Side-chain replacements in a nanobody modelled against a lipocalin-like domain-containing protein

The target is a lipocalin-like domain-containing protein from Streptomyces pathocidini.

Target sequence: MMVLSAAQLVGTWTLETVTVTRPGSTITLRNPDVSGMLCYSPDHHLLAMIRLSKAPPAAGSFPLPEFIAYAGCAAISGDQIECRVQIGSDRALVGSVQTRMAVLRDHQLHLSTSYMESEAVLTWRKAAS

Starting nanobody, numbered sequentially along the chain: EVQLVESGGGLVQPGGSLRLSCAASGRTDSIGQVGWFRQAPGKGRELVASISWSGDSTYYPDSVEGRFTISRDNAKRMVYLQMNSLRAEDTAVYYCAARDYSNPFGEVDYWGQGTQVTVSS

A model of the two together, with the target as the first chain:
């Protein structure tokens, strides 16, 4: 078991894949259908921007959002990253706490979240120096 | 909580037109996206049109693109679906639906009761 540290998170990460699992549907998107950047600063701020290509919605669902962005102060607690959002692409984001379960493996950061019966896993890779 | 009430369904001949209306009430300021789904007997609910609350983004599946148009009037809390060039396969119960803006995954947070549309000679 690996405990994620702030030092390991510091830097710039680029998005490789997004997997969204909804009732009756699993969609995995990768370049060029996704793009994103995530930055974590030494002073514990996180910035994330994610663009998804439009995809057919699952039965009984709306299409996934095509753009998500937020920034704020972030802290690591065990295997979780918690970001207190100060600015966001959607007004529901501002003032919220965005929590992601985090697994770092082979220079890939796997961040996951859930809502109701849906889950998303985003796979990030550290940007080349 | 948001409540959605559809109206405007009915019987129409192939090639005809019909306009559905959806009245929204309650905490409508929390809505991020609204749309119309349809369900034919024995089938699941299929999205046929959606529009963001701002009106900047719309989606239509290929089966209705060019024939159906979604619009909204936020001041009146109304959402409309204009259906043109109707075909027998458009026969279904049509549901107004909404997604709260706190929902990042596209699941439907609020459903209307549905209104029947029948396209038949």
């Amino acid at each position: 078991m690996m405990v994620l540290s702030a030092a390991q998170l510091v830097g710039t990460w680029t998005l490789e894949t997004v997997t969204v699992t909804r009732p009756g549907s699993t969609i995995t998107l990768r370049n060029p259908d996704v793009s994103g950047m995530l930055c974590y600063s030494p002073d514990h701020h996180l910035l994330a921007m994610i663009r998804l290509s439009k995809a057919p919605p699952a039965a009984g669902s709306f299409p996934l959002p095509e753009f998500i962005a937020y920034a704020g102060c972030a802290a690591i607690s065990g295997d979780q990253i918690e970001c207190r959002v100060q600015i966001g692409s959607d007004r529901a984001l501002v003032g919220s706490v965005q929590t992601r379960m985090a697994v770092l493996r082979d220079h890939q950061l796997h961040l996951s979240t859930s809502y109701m019966e849906s889950e998303a896993v985003l796979t990030w890779r550290k940007a080349a120096s | 909580e948001v409540q959605l009430v559809e109206s405007g369904g009915g019987l129409v001949q192939p090639g005809g037109s019909l306009r559905l209306s959806c009245a929204a009430s309650g905490r409508t300021d929390s809505i991020g996206q609204v749309g119309w789904f349809r369900q034919a007997p024995g089938k699941g609910r299929e999205l046929v049109a959606s529009i963001s609350w701002s009106g900047d983004s719309t989606y239509y599946p290929d089966s209705v693109e060019g024939r159906f148009t979604i619009s909204r009037d936020n001041a009146k809390r109304m959402v409309y679906l204009q259906m043109n060039s109707l075909r027998a396969e458009d026969t279904a119960v049509y549901y107004c639906a909404a997604r709260d803006y706190s929902n990042p995954f596209g699941e439907v947070d609020y459903w209307g009761q549905g209104t029947q549309v029948t396209v038949s000679s």

All structures and binding outcomes described here are computational estimates, and none has been measured.

The variant changing arginine 99 to glutamate and phenylalanine 105 to glycine, both in CDR3, has predicted binding on par with the running best, the starting nanobody. Position 99 packs against target Phe62 with either charge. Gly105 keeps the backbone hydrogen bond to target Arg22 but gives up the ring's packing on Val20 and the strand residues Thr113 to Tyr115 and Ser118 to Ala120. New hydrogen bonds, from binder Gln33 to the target Pro63 backbone and from binder Ser54 to target Asp90, may offset this and other losses. Neither replacement is kept.

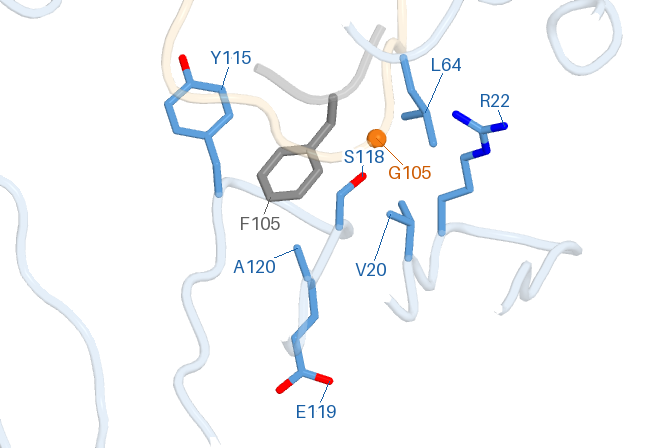
Phenylalanine 105 to glycine near target Val20, Arg22 and Tyr115, with the old side chain gray, the new one orange and target residues blue. Only one of the repeated predictions is pictured each time, with dashes for its possible hydrogen bonds; the text counts only contacts that most of the models share.

Carrying aspartate 109 to glutamate in CDR3, the binder is predicted to match the running best. The longer acid retains the hydrogen bond to target Tyr115 and adds packing on Tyr115 and Met116, while binder Ala97 loses contact with target Phe62. The extra reach appears to bring no net benefit, and Asp109 stays.

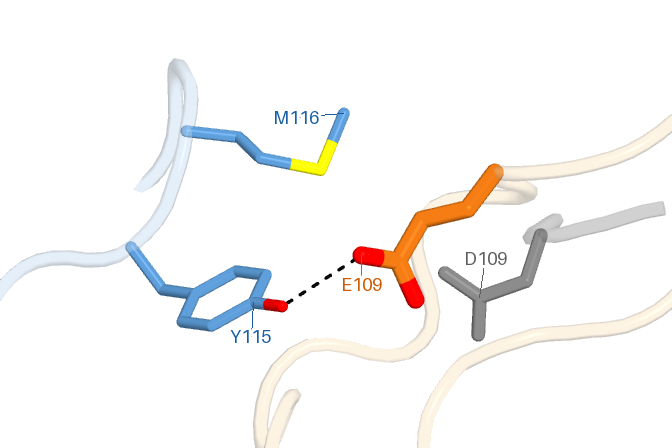
Aspartate 109 to glutamate beside target Tyr115 and Met116.

With proline 104 to phenylalanine and phenylalanine 105 to glycine, the binder is predicted to outperform the running best. Pro104 packed only on target Tyr115, whereas Phe104 takes over the whole strand patch that Phe105 covered. Gly105 still bonds to target Arg22 through its backbone, and binder Gln33 again bonds to the target Pro63 backbone. Exchanging proline's rigidity for glycine's freedom may let the loop settle more comfortably, although the two contributions cannot be separated. Both replacements are carried forward.

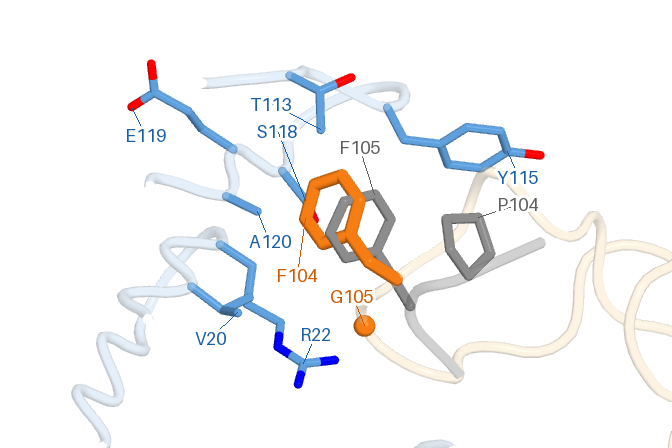
Proline 104 to phenylalanine and phenylalanine 105 to glycine, with target Val20, Arg22, Thr113, Tyr115 and Ser118 to Ala120.

For serine 30 to alanine in CDR1 with asparagine 103 to arginine in CDR3, predicted binding is far weaker than that of the running best. Position 30 loses only a glancing contact with target Ala92. Arg103 packs on target Tyr115 as asparagine did, but binder Ser102 and Phe104 both lose that tyrosine. The long, charged side chain may crowd its neighbours, though it is not tested alone. The pair is discarded.

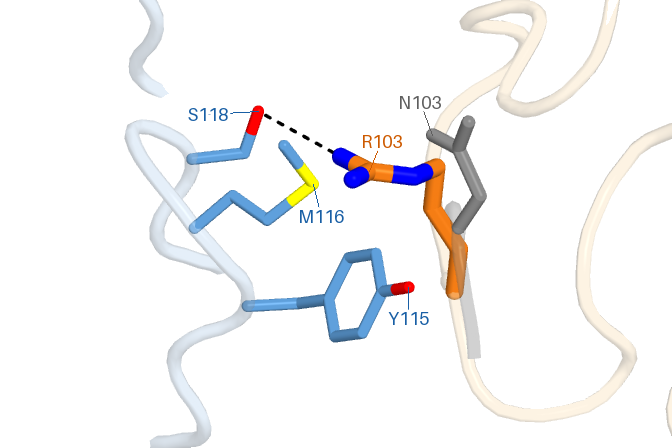
Asparagine 103 to arginine near target Tyr115, Met116 and Ser118.

The binder carrying tyrosine 101 to tryptophan and phenylalanine 104 to aspartate is predicted to fall far short of the running best. Trp101 stays on target Ala92 but trades Leu93 for Ser96. Asp104 forms a salt bridge with target Arg100, yet of the strand patch it retains only Thr113. A carboxylate is probably a poor substitute for nonpolar packing here, and the larger ring at 101 may also contribute. Neither is retained.

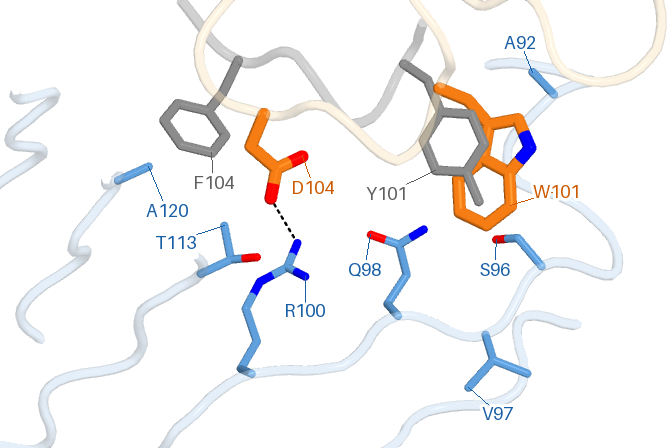
Tyrosine 101 to tryptophan and phenylalanine 104 to aspartate, with target Ala92, Ser96, Arg100 and Thr113.

With glutamine 33 to phenylalanine in CDR1 and glutamate 107 to asparagine in CDR3, the binder is expected to underperform the running best. Phe33 packs on target Phe62 and Pro65 but cannot make glutamine's hydrogen bond to the Pro63 backbone. At binder position 107, a salt bridge with target Arg22 becomes a neutral hydrogen bond. Either polar loss could account for the decline, and the running best is unchanged.

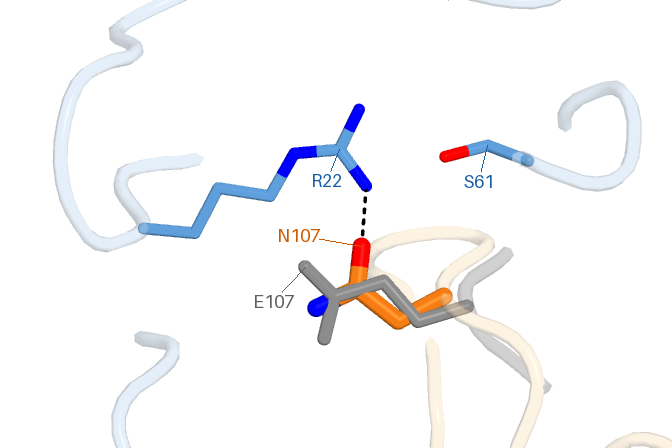
Glutamate 107 to asparagine near target Arg22 and Ser61.

The variant with isoleucine 31 to valine in CDR1 and serine 50 to valine in CDR2 has computed binding level with the running best. Position 31 only grazes target Ala92 in either form. Val50 extends serine's packing on target Phe62 to Pro63, but the framework residue Leu47 of the binder loses Phe62. Packing seems to be redistributed without being improved, and neither replacement is adopted.

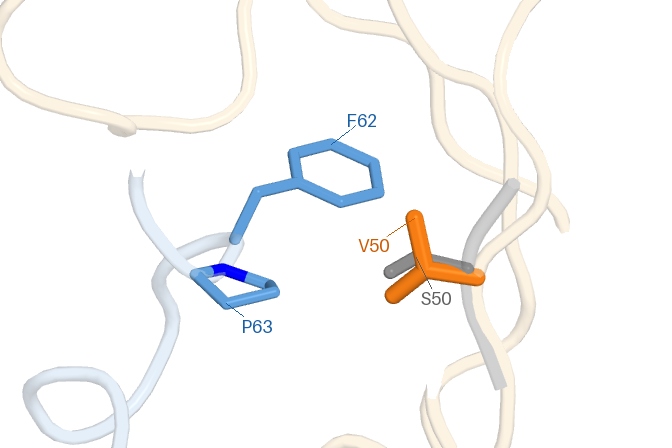
Serine 50 to valine beside target Phe62 and Pro63.

Carrying glycine 32 to histidine and glutamine 33 to tyrosine, the binder is predicted to underperform the running best. His32 reaches target Pro65, where glycine merely brushed Asp90. Tyr33 keeps the packing on target Phe62 but loses the bond to the Pro63 backbone. Both aromatic replacements at 33 thus forfeit that bond in variants that fare worse, suggesting that the amide matters, although each has a companion change. Gly32 and Gln33 remain.

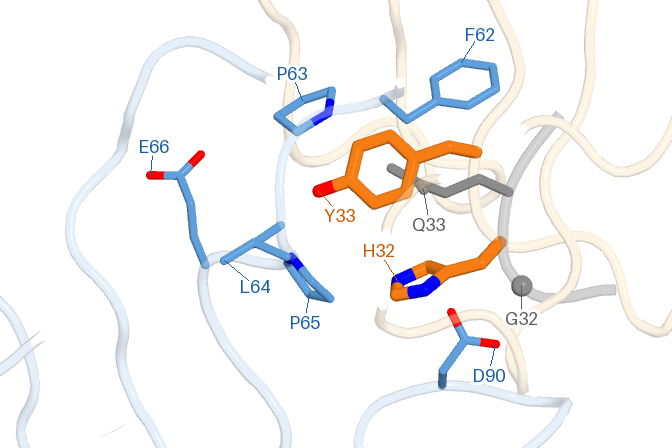
Glycine 32 to histidine and glutamine 33 to tyrosine, with target Phe62 to Glu66 and Asp90.

With serine 102 to alanine and glycine 105 to glutamate, predicted binding drops far below the running best. Ala102 still packs on target Tyr115. Glu105 gains a salt bridge with target Arg22 and packing on Ile27, but the backbone bond to Arg22 disappears. Binder Phe104 also loses target Val20 and Thr113, and binder Tyr101 loses target Ala92. The new charge pair apparently comes with a displaced CDR3, and both replacements are dropped.

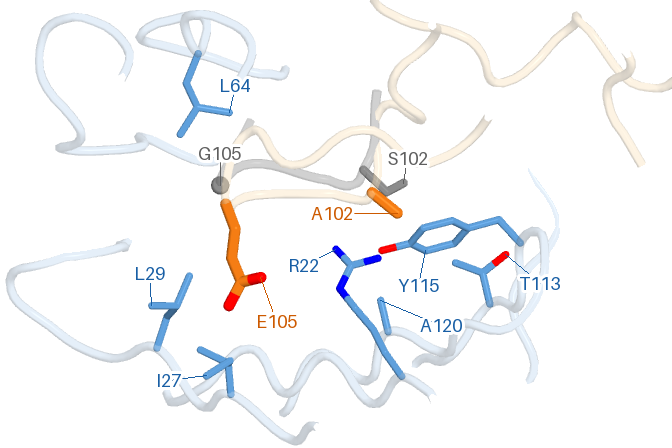
Serine 102 to alanine and glycine 105 to glutamate near target Arg22, Ile27 and Tyr115, with the old binder superimposed on the new pose.

The single replacement of phenylalanine 104 to valine gives stronger predicted binding than the running best. Valine covers less of the target, keeping only Ser118, Glu119 and Ala120. However, hydrogen bonds form between binder Glu107 and target Ser118, and between binder Ser57 and target Glu66. A compact nonpolar side chain may let the rest of the binder seat better, without the charge that aspartate brought to this position. Val104 is carried forward.

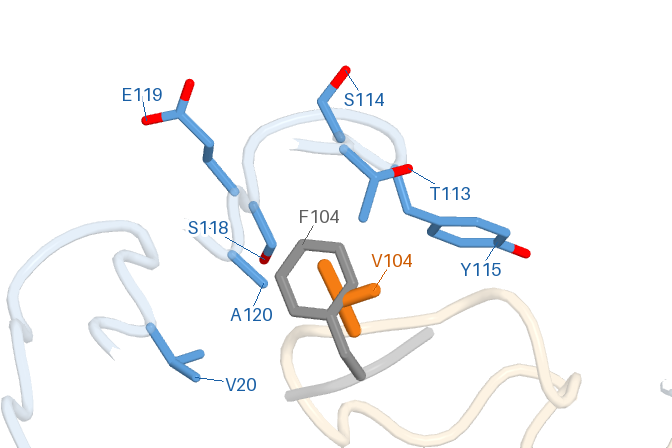
Phenylalanine 104 to valine, with target Val20, Thr113 to Tyr115 and Ser118 to Ala120.

The binder carrying glycine 106 to arginine and aspartate 109 to glutamate is predicted to trail the running best. Arg106 preserves the backbone-to-backbone bond with target Phe62, packs along Phe62 to Pro65 and bonds to the Pro63 backbone. Meanwhile binder Gln33 loses its own bond to Pro63, binder Phe37 loses target Ser61, and binder Ser57 loses target Glu66. Glu109 keeps its contacts with target Tyr115 and was neutral earlier, so the bulk of arginine is the likelier cause. Neither is kept.

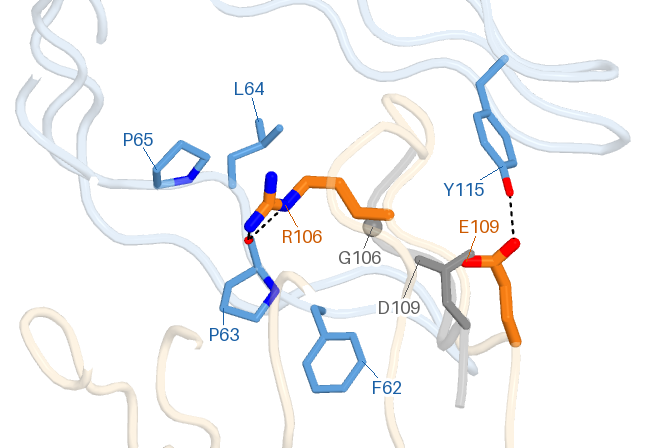
Glycine 106 to arginine and aspartate 109 to glutamate, with target Phe62 to Pro65 and Tyr115.

With tyrosine 59 to arginine in CDR2 and glycine 105 to serine, the binder is expected to perform far worse than the running best. Tyr59 lay against target Lys54, Pro56, Pro57 and Pro63, a proline-rich surface well suited to an aromatic ring. Arg59 keeps only Pro63 and pairs with target Glu66, which binder Ser57 releases. Ser105 retains the backbone bond to target Arg22, but binder Val104 loses target Ser118 and Glu119. Either disturbance could be responsible, and the pair is rejected.

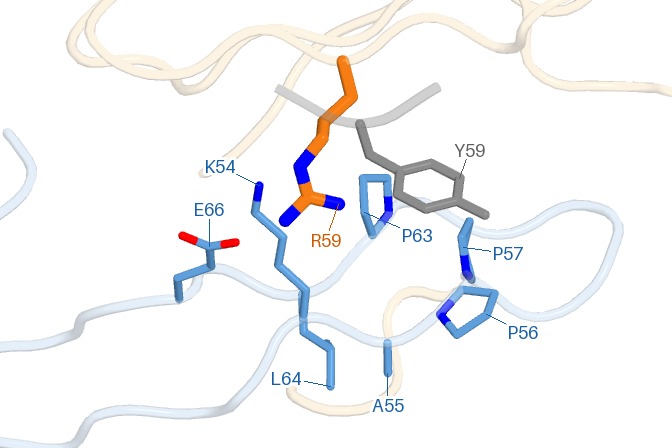
Tyrosine 59 to arginine, with target Lys54 to Pro57, Pro63 and Glu66.

For serine 54 to aspartate in CDR2 with aspartate 100 to asparagine in CDR3, predicted binding is stronger than that of the running best. Ser54 only skimmed target Ser89 and Asp90. Asp54 packs on target Arg91, forms a salt bridge with it and bonds to its backbone, which plausibly outweighs the nearby like charge of Asp90. Asn100 turns a marginal contact with target Tyr115 into a hydrogen bond. Both gains may contribute, and both replacements are carried forward.

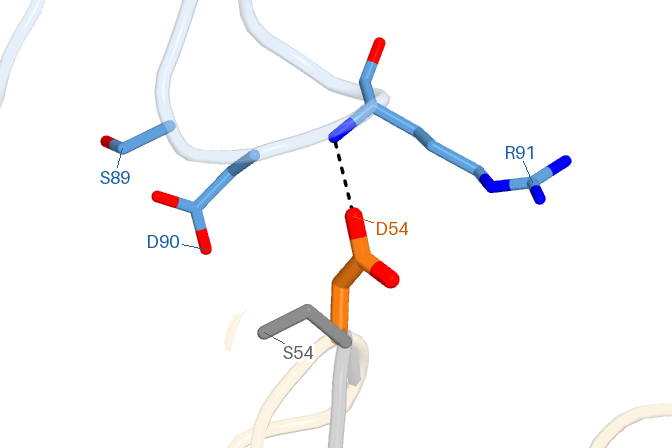
Serine 54 to aspartate beside target Ser89, Asp90 and Arg91.

Carrying aspartate 29 to glutamate in CDR1, the binder is predicted to match the running best. Either acid sits at the edge of the interface, hardly meeting target Ala92. Binder Gly105 loses its backbone bond to target Arg22 without evident cost. Asp29 is retained.

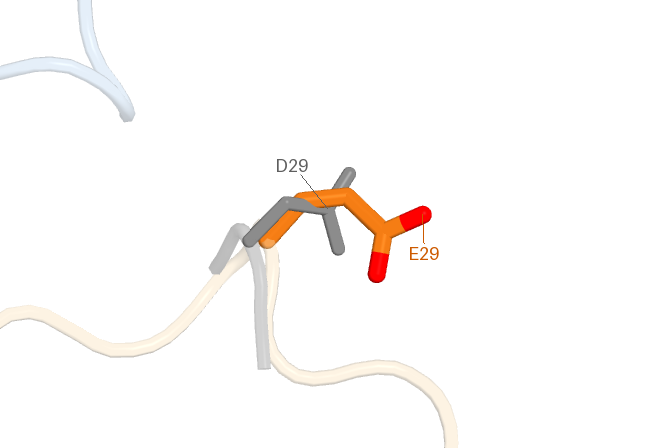
Aspartate 29 to glutamate, with no target residue close enough to be drawn.

With aspartate 54 to serine and arginine 99 to glutamate, the binder is predicted to underperform the running best. Reverting position 54 removes every interaction it had with target Arg91. Glu99 still packs on target Phe62, but binder Asn100 loses its hydrogen bond to target Tyr115, and binder Tyr101 leaves target Asp90 and Leu93. The result is consistent with a useful Asp54 but does not isolate it. Neither change is kept.

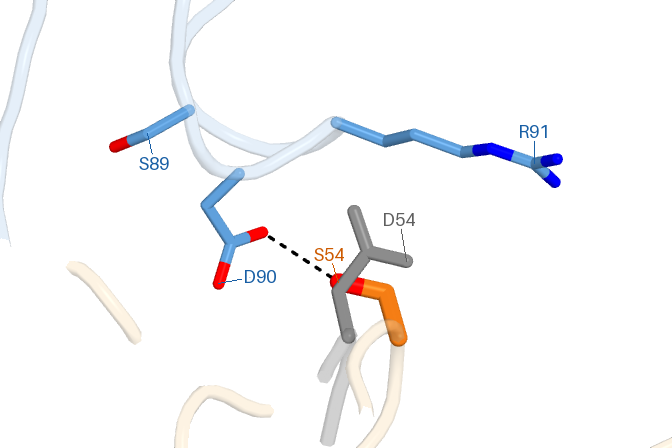
Aspartate 54 to serine beside target Ser89, Asp90 and Arg91.

The variant with valine 34 to methionine in CDR1 and arginine 99 to glutamate has weaker computed binding than the running best. Position 34 remains on the fringe of target Phe62, and Glu99 still packs on that ring. Binder Asn100 and Tyr101 lose the same contacts as in the preceding variant, which points to the shared Glu99. Its presence in the neutral first variant suggests that any cost depends on the surrounding sequence. Val34 and Arg99 stay.

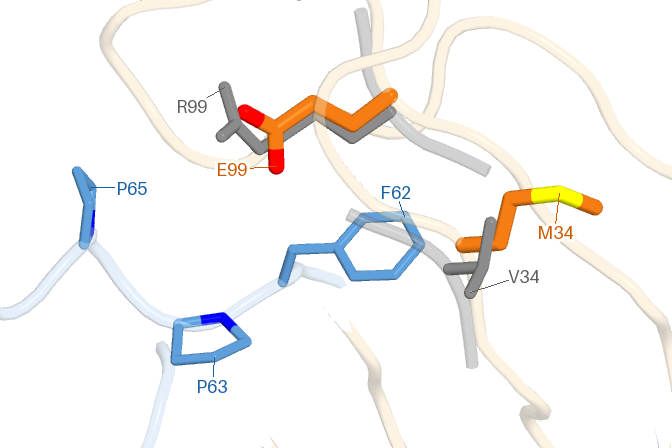
Valine 34 to methionine and arginine 99 to glutamate near target Phe62, Pro63 and Pro65.

Carrying glycine 106 to tryptophan, the binder is predicted to fall short of the running best. The backbone bond to target Phe62 persists, and the indole adds packing on Leu64 and Pro65. However, binder Phe37 loses target Ser61, as it did with Arg106, and binder Ala97 loses target Phe62. A large side chain here seems to push the target loop away from its other partners. Gly106 is retained.

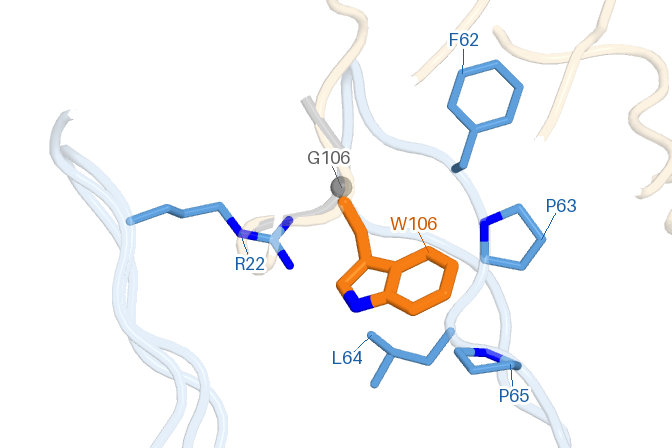
Glycine 106 to tryptophan, with target Arg22 and Phe62 to Pro65.

The best design overall combines serine 54 to aspartate, aspartate 100 to asparagine, proline 104 to valine and phenylalanine 105 to glycine. Its interface is modelled with confidence, and it is predicted to bind far better than the starting nanobody.

Final sequence: EVQLVESGGGLVQPGGSLRLSCAASGRTDSIGQVGWFRQAPGKGRELVASISWDGDSTYYPDSVEGRFTISRDNAKRMVYLQMNSLRAEDTAVYYCAARNYSNVGGEVDYWGQGTQVTVSS

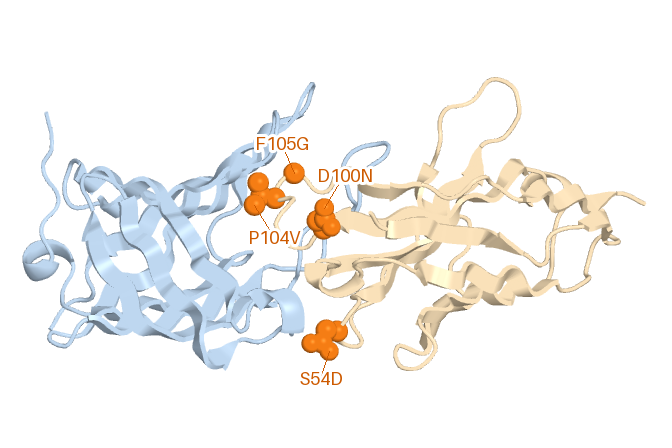
The whole final complex, with the target pale blue, the binder pale orange and side chains that differ from the start as orange spheres.

The predictions favor a binder that closely surrounds target Phe62, here with Gln33, Phe37, Leu47, Ser50, Ala97, Arg99 and Val108. Along that target loop, they favor glycine at binder position 106 for a backbone bond without bulk, an amide at 33 for the Pro63 backbone, and an aromatic ring at 59 for the prolines. On the target strands, they favor a compact nonpolar residue at binder position 104, next to Gly105, with polar side chains at 100 and 109 bonding to Tyr115 and glutamate at 107 bonding to Ser118. At the target helix, they favor an acid at binder position 54 facing Arg91, and Tyr101 against Ala92 and Leu93.

The predictions argue most directly against large side chains at binder position 106. With less certainty, because the changes come in pairs, they also disfavor aromatics at 33, arginine at 59 or 103, acids at 99 or 104, and glutamate or serine in place of Gly105. Conservative changes at 29, 31 and 109 appear to offer little. On this target, added packing or a new salt bridge tends to be favored only when the neighbouring contacts survive.